Designing a minibinder for a Wolfebacteria LAGLIDADG protein

The binder covers a surface of helices, strands and loops on a LAGLIDADG homing endonuclease domain-containing protein from Candidatus Wolfebacteria. There, positively charged side chains lie among hydrophobic ones.

Target sequence: MGSHCGKKRKPLTKTQALKIHAKGRASTRYHFVLTREDIRTLVRMIQDGKGRFIEKQSNRVTRWSVEYCDITWNLVYDKIRHTLITCLPLKKE

The starting design is a helical minibinder of 86 residues: SAADEIIIALGGAADFLLDLGSKRALELYFKGLEPLIGKEKAEKYSKEYLEIVSSLPNKPPKGMSDEEAAAEMVRRTKEAAKEAAQ

Computed backbone of the complex, before any changes:
């Protein structure tokens, strides 16, 4: 359930839906309020090769480990939409 | 491409099943995806996600059996594949 400003909301684009999902997983799994600017920074770090590549799920979808804000993020990245698909759970250890 | 959208949808579905913390639900899901992505990819992704779930604490069931959760996620992935092909 979300708050509305009294106007009917437009359907979300796929990119918007992915960002909302990734932010939700950051909140529940990392206890971190991931902002639009944070996502932009994490994406830039991946694009600049500053993250650690874990694996390629497809030519488009890759997994990365990124050190950001003293957290080791386990990320799934969409190379075409230039956004995070999700933040996977933290590994123990 | 439509194949890439299936992988993205699979990521979301597997991500939901990770919250249940059940290896069985993930195994059933990827087995059900074999017609869609082929056995080789289904086994590859299953191994990857099972490694993730094995590092998580067990969670109590959320009122949905492993079979029900996996079936629903397969259904959603098939719907996303259908939409991507249009």
């Amino acid at each position: 359930m979300g708050s509305h400003c009294g106007k009917k909301r437009k359907p979300l684009t796929k990119t918007q839906a992915l960002k909302i999902h990734a932010k939700g997983r950051a909140s529940t799994r990392y206890h971190f309020v991931l902002t639009r600017e944070d996502i932009r920074t994490l994406v830039r770090m991946i694009q600049d090769g500053k993250g650690r590549f874990i694996e390629k799920q497809s030519n488009r979808v890759t997994r990365w480990s990124v050190e950001y804000c003293d957290i080791t993020w386990n990320l799934v990245y969409d190379k075409i939409r230039h956004t995070l698909i999700t933040c996977l759970p933290l590994k123990k250890e | 491409s439509a194949a890439d959208e299936i992988i993205i949808a699979l990521g979301g579905a597997a991500d939901f099943l990770l919250d249940l913390g059940s290896k069985r639900a993930l195994e059933l899901y990827f087995k059900g995806l074999e017609p869609l992505i082929g056995k080789e990819k289904a086994e590859k992704y299953s191994k990857e996600y099972l490694e993730i779930v094995s590092s998580l604490p067990n969670k109590p069931p959320k009122g949905m059996s492993d079979e029900e959760a996996a079936a629903e996620m397969v259904r959603r992935t098939k719907e996303a594949a259908k939409e991507a092909a249009q």

All structures and binding outcomes here are predictions from computer models, not measurements. Each step mutates the binder and is compared with the running best, initially the starting design.

Step 1. Binder Ile7, in helix 1, rests on target Val61, and Ile52, in helix 3, on target Pro89. Lys82, in helix 4, has no steady partner. How do Ile7 to Leu, Ile52 to Gly and Lys82 to Glu look for binding?

Prediction: Poor; binding deteriorates, and the model cannot place the binder reliably. Glycine removes a hydrophobic side chain and can loosen a helix, but any of the mutations could be responsible.

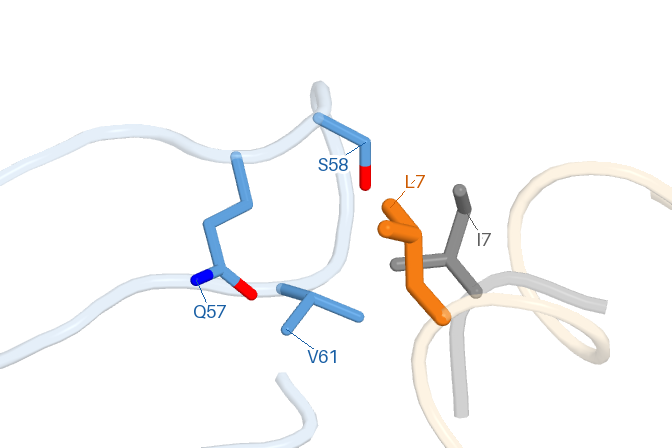
Ile7 to Leu near target Gln57, Ser58 and Val61, with the old side chain gray, the new one orange and target residues blue. Dashes in these pictures mark polar contacts in a single prediction; a bond that most other predictions lack is treated as absent in the text.

Step 2. Binder Gly12, in helix 1, has no lasting contact with the target. Up, down or flat: how does Gly12 to Gln affect predicted binding?

Prediction: Flat. The glutamine lies against target Leu18 and His21, while binder Lys44 loses its hydrogen bond to the backbone of target Lys56. Gain and loss may cancel, and the mutation is not kept.

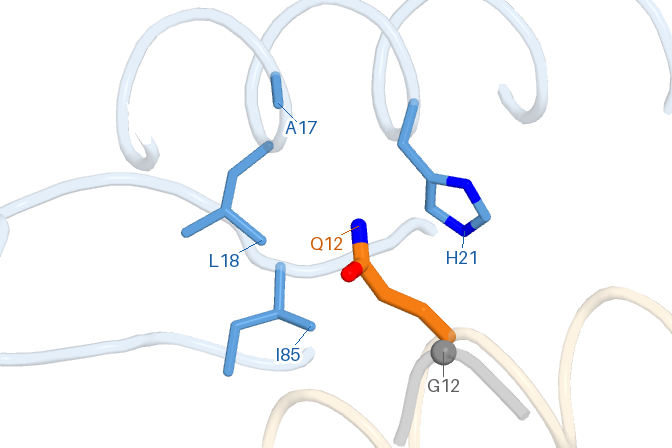
Gly12 to Gln beside target Ala17, Leu18, His21 and Ile85.

Step 3. Binder Phe16, also in helix 1, only grazes target Arg25. Is binding expected to be worse or better with Phe16 to Met?

Prediction: Neither; about unchanged. Methionine brushes Arg25 just as lightly, so the aromatic ring seems to contribute little. Phe16 stays.

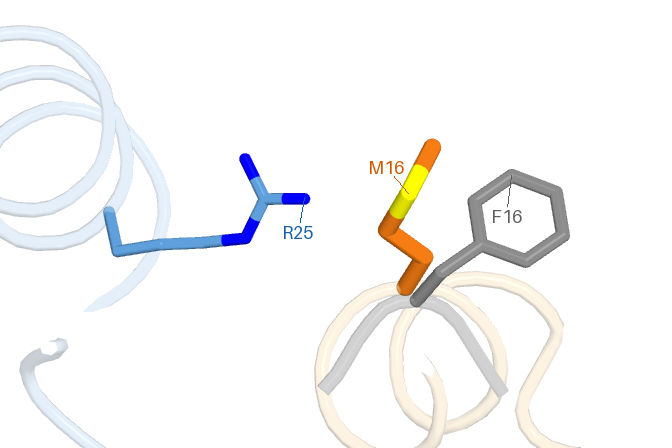
Phe16 to Met with target Arg25.

Step 4. In helix 1, binder Asp15 hydrogen-bonds to target His21 and Thr86 and forms salt bridges with target Arg25 and Arg29. Binder Leu18 sits on target Pro89, and Tyr49, in helix 3, skims target Gln57 and Leu88. How does a variant with Asp15 to Glu, Leu18 to Gly and Tyr49 to Glu fare against the running best?

Prediction: It fares worse, with no dependable bound arrangement. A longer acid may misalign the polar network, and the other mutations strip away hydrophobic bulk.

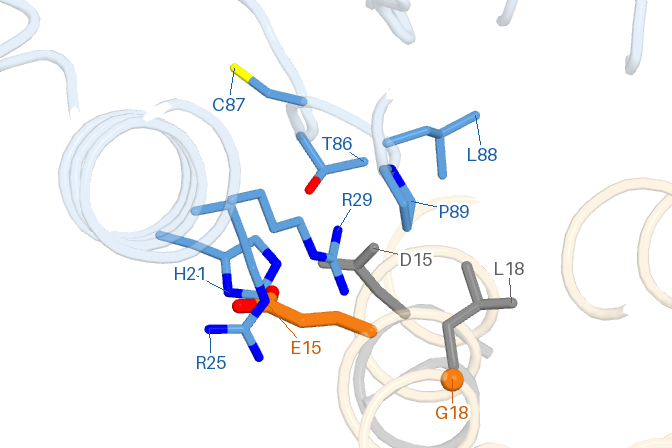
Asp15 to Glu and Leu18 to Gly, laid onto the earlier design's pose, near target His21, Arg25, Arg29, Thr86 and Pro89.

Step 5. Binder Glu5, in helix 1, forms salt bridges with target Arg60 and Arg81. In helix 3, Lys44 and Tyr45 hydrogen-bond to the backbone of target Lys56 and Gln57, respectively. Suppose Glu5 to Ala, Lys44 to Arg and Tyr45 to Met were present. Would predicted binding be poorer?

Prediction: Yes, poorer, and the docking becomes uncertain. Alanine cannot pair with the arginines, a plausible cost, though this step cannot separate it from the helix 3 mutations.

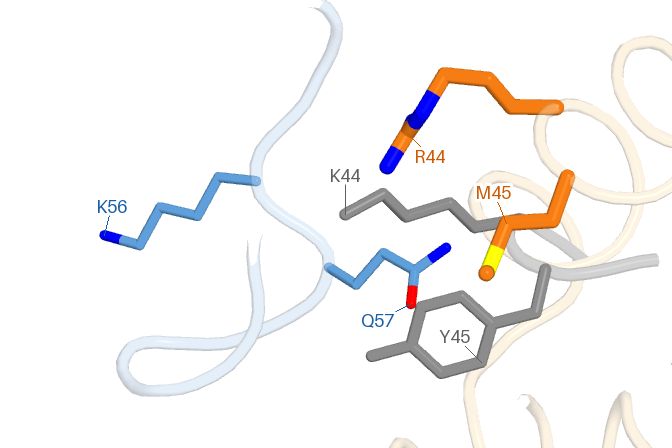
Tyr45 to Met and Lys44 to Arg beside target Lys56 and Gln57.

Step 6. Binder Ile8, in helix 1, nestles against target Arg60, Val61 and Ile85. How does Ile8 to Met look for binding?

Prediction: Poor; binding weakens, and no trustworthy pose emerges. Methionine is hydrophobic too, but longer and more flexible, which suggests that this spot selects for shape.

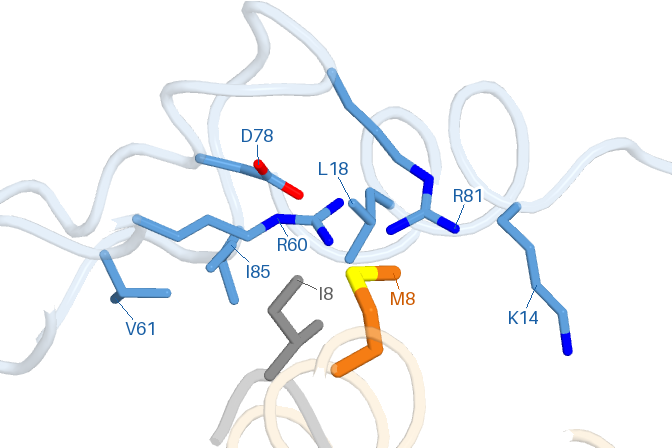
Ile8 to Met among target Arg60, Val61, Ile85 and their neighbors.

Step 7. Binder Ile8 is still in place against target Arg60, Val61 and Ile85. Does Ile8 to Leu send predicted binding up, down or leave it flat?

Prediction: Down, with the binder's placement in doubt. Leucine has the same atoms as isoleucine but branches farther from the backbone, so the fit probably depends on isoleucine's particular outline.

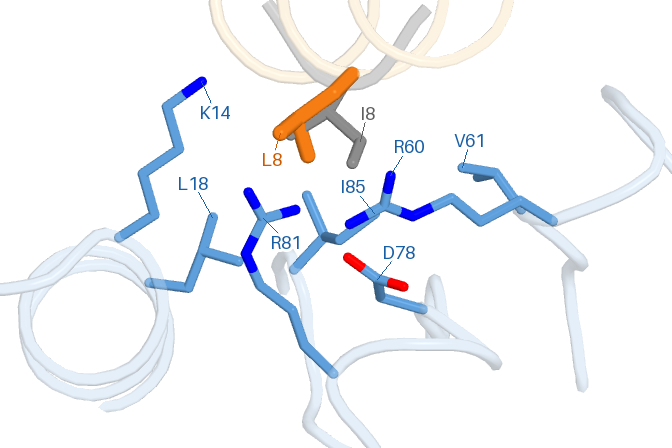
Ile8 to Leu with target Arg60, Val61 and Ile85 nearby.

Step 8. Binder Phe16 brushes target Arg25, and Asp19, along the same helix, pairs with target Arg25 and Arg29. Binder Glu48, in helix 3, touches the like-charged target Glu55. Is modelled binding worse or better with Phe16 to Ile, Asp19 to Thr and Glu48 to Asp?

Prediction: Worse, and the model settles on no clear complex. Threonine gives up the charge that suits the arginines. Both it and isoleucine also branch near the backbone, which may strain helix 1.

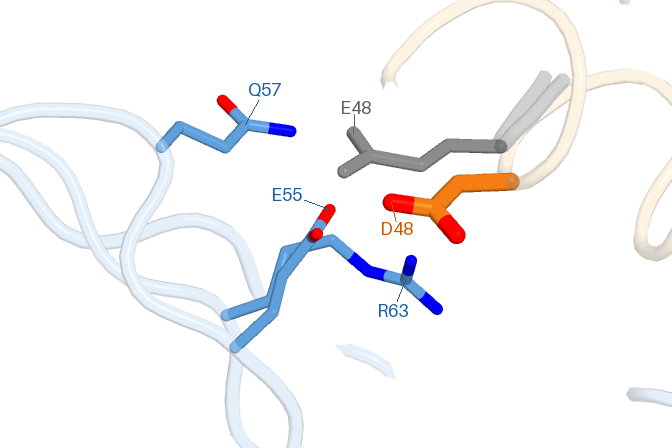
Glu48 to Asp near target Glu55, Gln57 and Arg63.

Step 9. Binder Asp15 links target His21, Arg25, Arg29 and Thr86, while binder Leu18 covers target Pro89. How do Asp15 to Glu and Leu18 to Met fare against the running best?

Prediction: They fare worse, leaving the pose unresolved. Charge and hydrophobic character are both preserved, so geometry is the likely problem. Glu15 also appeared in step 4, but position 18 changed both times, so the blame cannot be assigned.

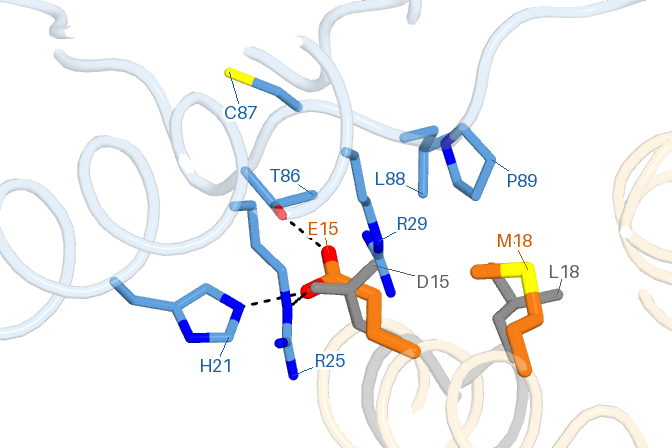
Asp15 to Glu and Leu18 to Met near target His21, Arg25, Arg29, Thr86 and Pro89.

Step 10. Binder Glu5 reaches target Arg60 and Arg81, and Leu56, in a binder loop, leans on target Pro89. With Glu5 to Asp and Leu56 to Phe, would the design be expected to bind more poorly?

Prediction: Yes, and its position on the target is unclear. Aspartate may be too short to reach both arginines, or phenylalanine too bulky beside the proline.

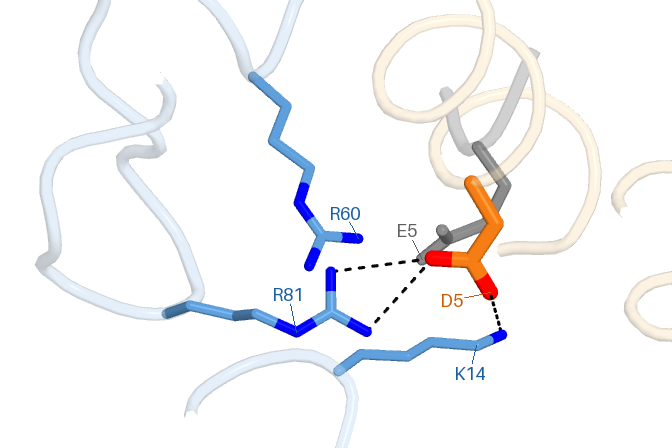
Glu5 to Asp with target Lys14, Arg60 and Arg81.

Step 11. Neither binder Gly12 nor Ser46, in helix 3, holds a steady contact with the target. How do Gly12 to Gln and Ser46 to Lys look for binding?

Prediction: Promising; binding improves, and both mutations enter the running best. Gln12 lightly touches target Leu18, His21 and Ile85, while Lys46 finds no regular partner. Gln12 alone was neutral, which points to Lys46 or the pairing. The contacts do not explain the gain, though both new residues generally favor helices more than those they replace.

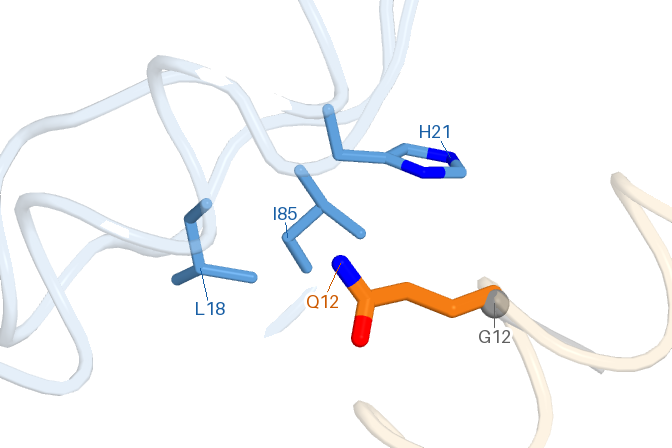
Gly12 to Gln near target Leu18, His21 and Ile85.

Step 12. Binder Ile8 fits against target Arg60, Val61 and Ile85, and Ser55, in helix 3, meets target Lys91. Up, down or flat: what do Ile8 to Arg and Ser55 to Leu do to predicted binding?

Prediction: Sharply down, without a credible docked structure. Arginine brings a long, positive side chain to a partly hydrophobic site beside target Arg60. That fits the earlier sensitivity of position 8, although Leu55 may contribute.

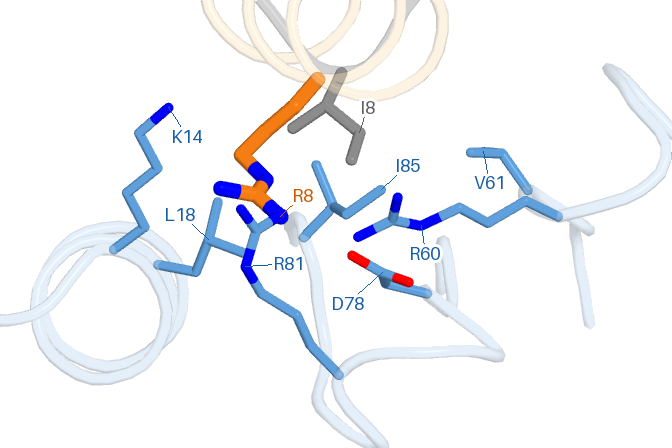
Ile8 to Arg, laid onto the earlier design's pose, near target Arg60, Val61, Arg81 and Ile85.

Step 13. Binder Glu5 retains its salt bridges to target Arg60 and Arg81. Is binding expected to be worse or better with Glu5 to Met alone?

Prediction: Much worse, and the binder is no longer placed with any certainty. Methionine offers similar reach without charge, so the ionic pairing is probably what matters.

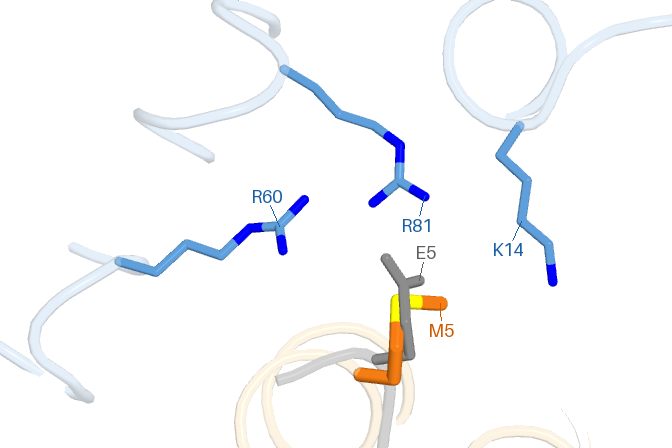
Glu5 to Met beside target Lys14, Arg60 and Arg81.

Step 14. Along binder helix 1, Glu5 pairs with target Arg60 and Arg81, Phe16 grazes target Arg25, and Leu18 rests on target Pro89. How does a variant with Glu5 to Asp, Phe16 to Tyr and Leu18 to Glu compare with the running best?

Prediction: It fares far worse and yields no convincing pose. The shorter acid may weaken the salt bridges, and a charged residue is a poor match for the proline's nonpolar ring. Neither effect is isolated here.

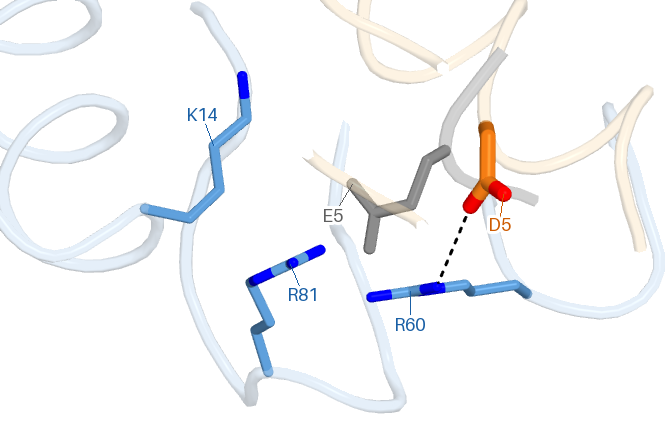
Glu5 to Asp facing target Lys14, Arg60 and Arg81.

Step 15. Suppose binder Glu5, the partner of target Arg60 and Arg81, underwent the mutation Glu5 to Lys. Would predicted binding be poorer?

Prediction: Yes, far poorer, with no reliable docking. Reversing the charge presumably replaces attraction to the arginines with repulsion.

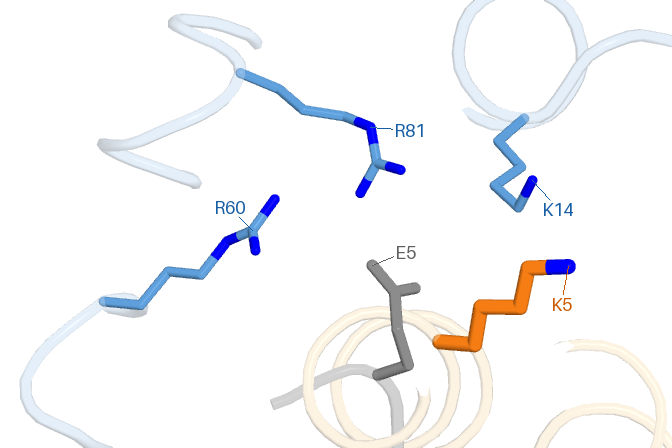
Glu5 to Lys near target Lys14, Arg60 and Arg81.

Step 16. Several binder residues make only glancing contacts: Gln12 with target Leu18, His21 and Ile85, Phe16 with target Arg25, and Ile52 with target Arg63, Leu88 and Pro89. How do Gln12 to Glu, Phe16 to Leu and Ile52 to Val look for binding?

Prediction: Poor; binding declines, and the bound arrangement is doubtful. Glutamate puts a charge near hydrophobic residues and valine has less reach, but such light contacts offer no firm explanation.

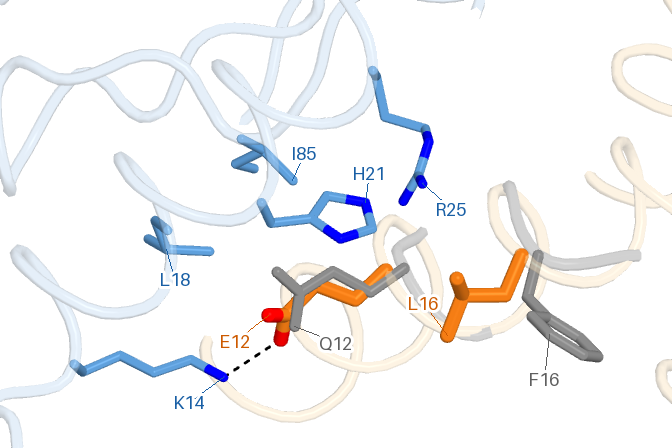
Gln12 to Glu and Phe16 to Leu near target Leu18, His21, Arg25 and Ile85.

Step 17. Binder Tyr45 lies against target Gln57 and hydrogen-bonds to its backbone. Up, down or flat: how does Tyr45 to Ile affect predicted binding?

Prediction: Strongly up, making this the running best. Isoleucine keeps the packing on Gln57 without the hydrogen bond. Elsewhere, binder Asp15 gains packing against target His21, Arg25 and Arg29 but loses its salt bridge to Arg25. The binder may have reseated slightly, though the contacts do not account for so large a gain.

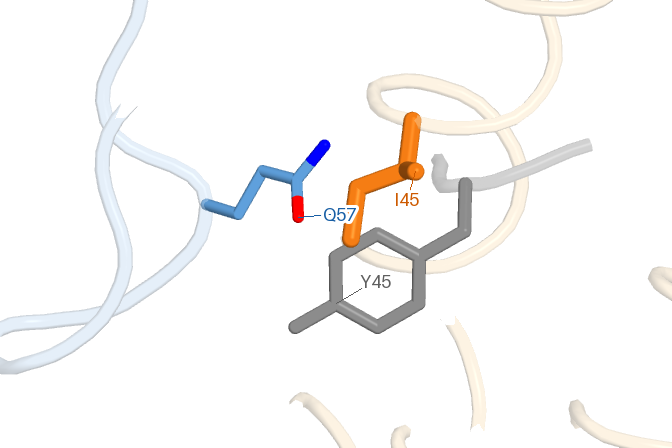
Tyr45 to Ile beside target Gln57.

Step 18. Binder Gly11, in helix 1, just reaches target Ile85 and Thr86. Binder Ile45 sits against target Gln57, and Ile52 against target Leu88 and Pro89. Is modelled binding worse or better with Gly11 to Tyr, Ile45 to Tyr and Ile52 to Met?

Prediction: Better, and all three mutations are carried forward. Tyr11 spreads across target Gln57, Val76, Thr86 and Leu88. The restored Tyr45 touches and hydrogen-bonds to Gln57, and Met52 keeps isoleucine's partners. Binder Ile8, Glu48 and Tyr49 lose their packing on target Arg60, Glu55 and Leu88, respectively. A ring filling the space above a glycine is an appealing explanation, but Tyr11 is never tried alone.

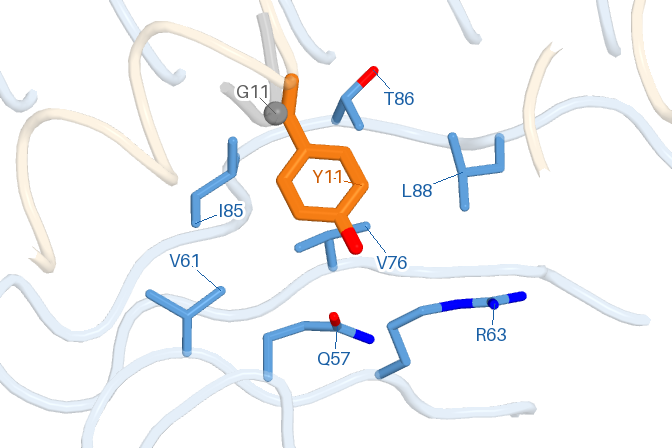
Gly11 to Tyr among target Gln57, Val76, Thr86, Leu88 and their neighbors.

Step 19. Binder Glu5 pairs with target Arg60 and Arg81, Tyr45 hydrogen-bonds to target Gln57, and Glu83, in helix 4, skims target Lys14. How does a variant with Glu5 to Leu, Tyr45 to Glu and Glu83 to Gly fare against the running best?

Prediction: It fares far worse, and the model finds no dependable pose. Losing the charge at position 5 could be enough, judging by step 13, though the other mutations may add to the cost.

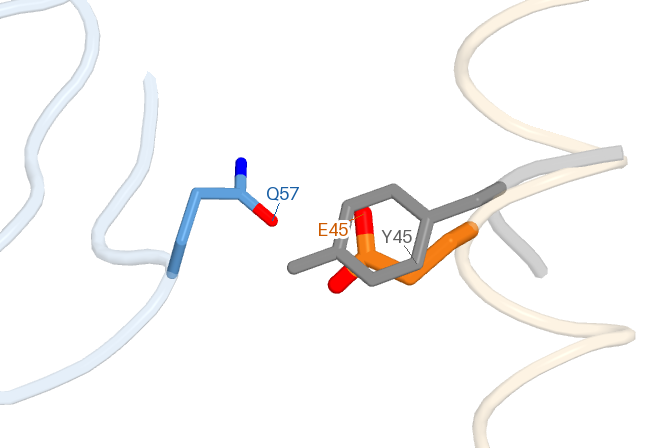
Tyr45 to Glu, laid onto the earlier design's pose, beside target Gln57.

The best design overall comes from step 18. It differs from the start by Gly11 to Tyr, Gly12 to Gln, Ser46 to Lys and Ile52 to Met. It is predicted to bind far better than the starting design, and its interface is modelled with confidence.

Final sequence: SAADEIIIALYQAADFLLDLGSKRALELYFKGLEPLIGKEKAEKYKKEYLEMVSSLPNKPPKGMSDEEAAAEMVRRTKEAAKEAAQ

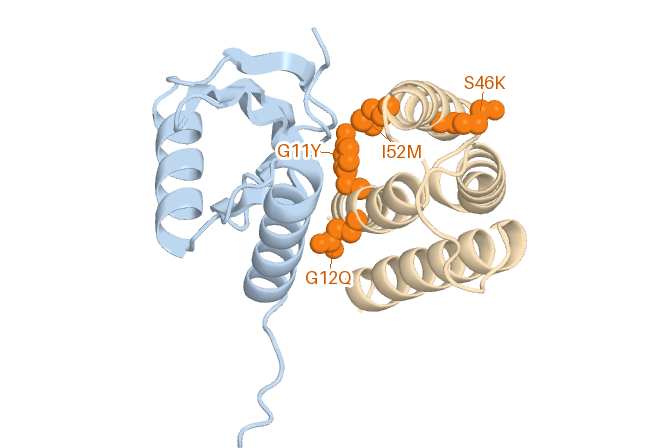
The whole final complex, with the target pale blue, the binder pale orange and the side chains that differ from the start as orange spheres.

What does this target want from a binder? The predictions favor a first helix with acids toward both ends and closely fitted nonpolar side chains between them. The clearest preferences are binder Glu5 facing target Arg60 and Arg81, and binder Ile8 against target Val61 and Ile85. Binder Asp15 and Asp19 serve the target's Arg25 and Arg29 region, though their importance is inferred from contacts and combined mutations. The best design also lays Ile7 on target Val61, an aromatic Tyr11 over target Val76 and Leu88, and a neutral Gln12 by target Leu18 and His21.

Around target Pro89, the models favor hydrophobic cover from binder Leu18, Met52 and Leu56. Position 45 can meet target Gln57 with isoleucine or tyrosine, depending on the rest of the design. Position 16 tolerates methionine, and Lys46 is worth keeping although its role is unexplained. The predictions argue against removing or reversing the charge at position 5 and against even conservative swaps at position 8. More tentatively, they disfavor shortening the acid at 5, lengthening the one at 15, or putting glycine or a charge against target Pro89.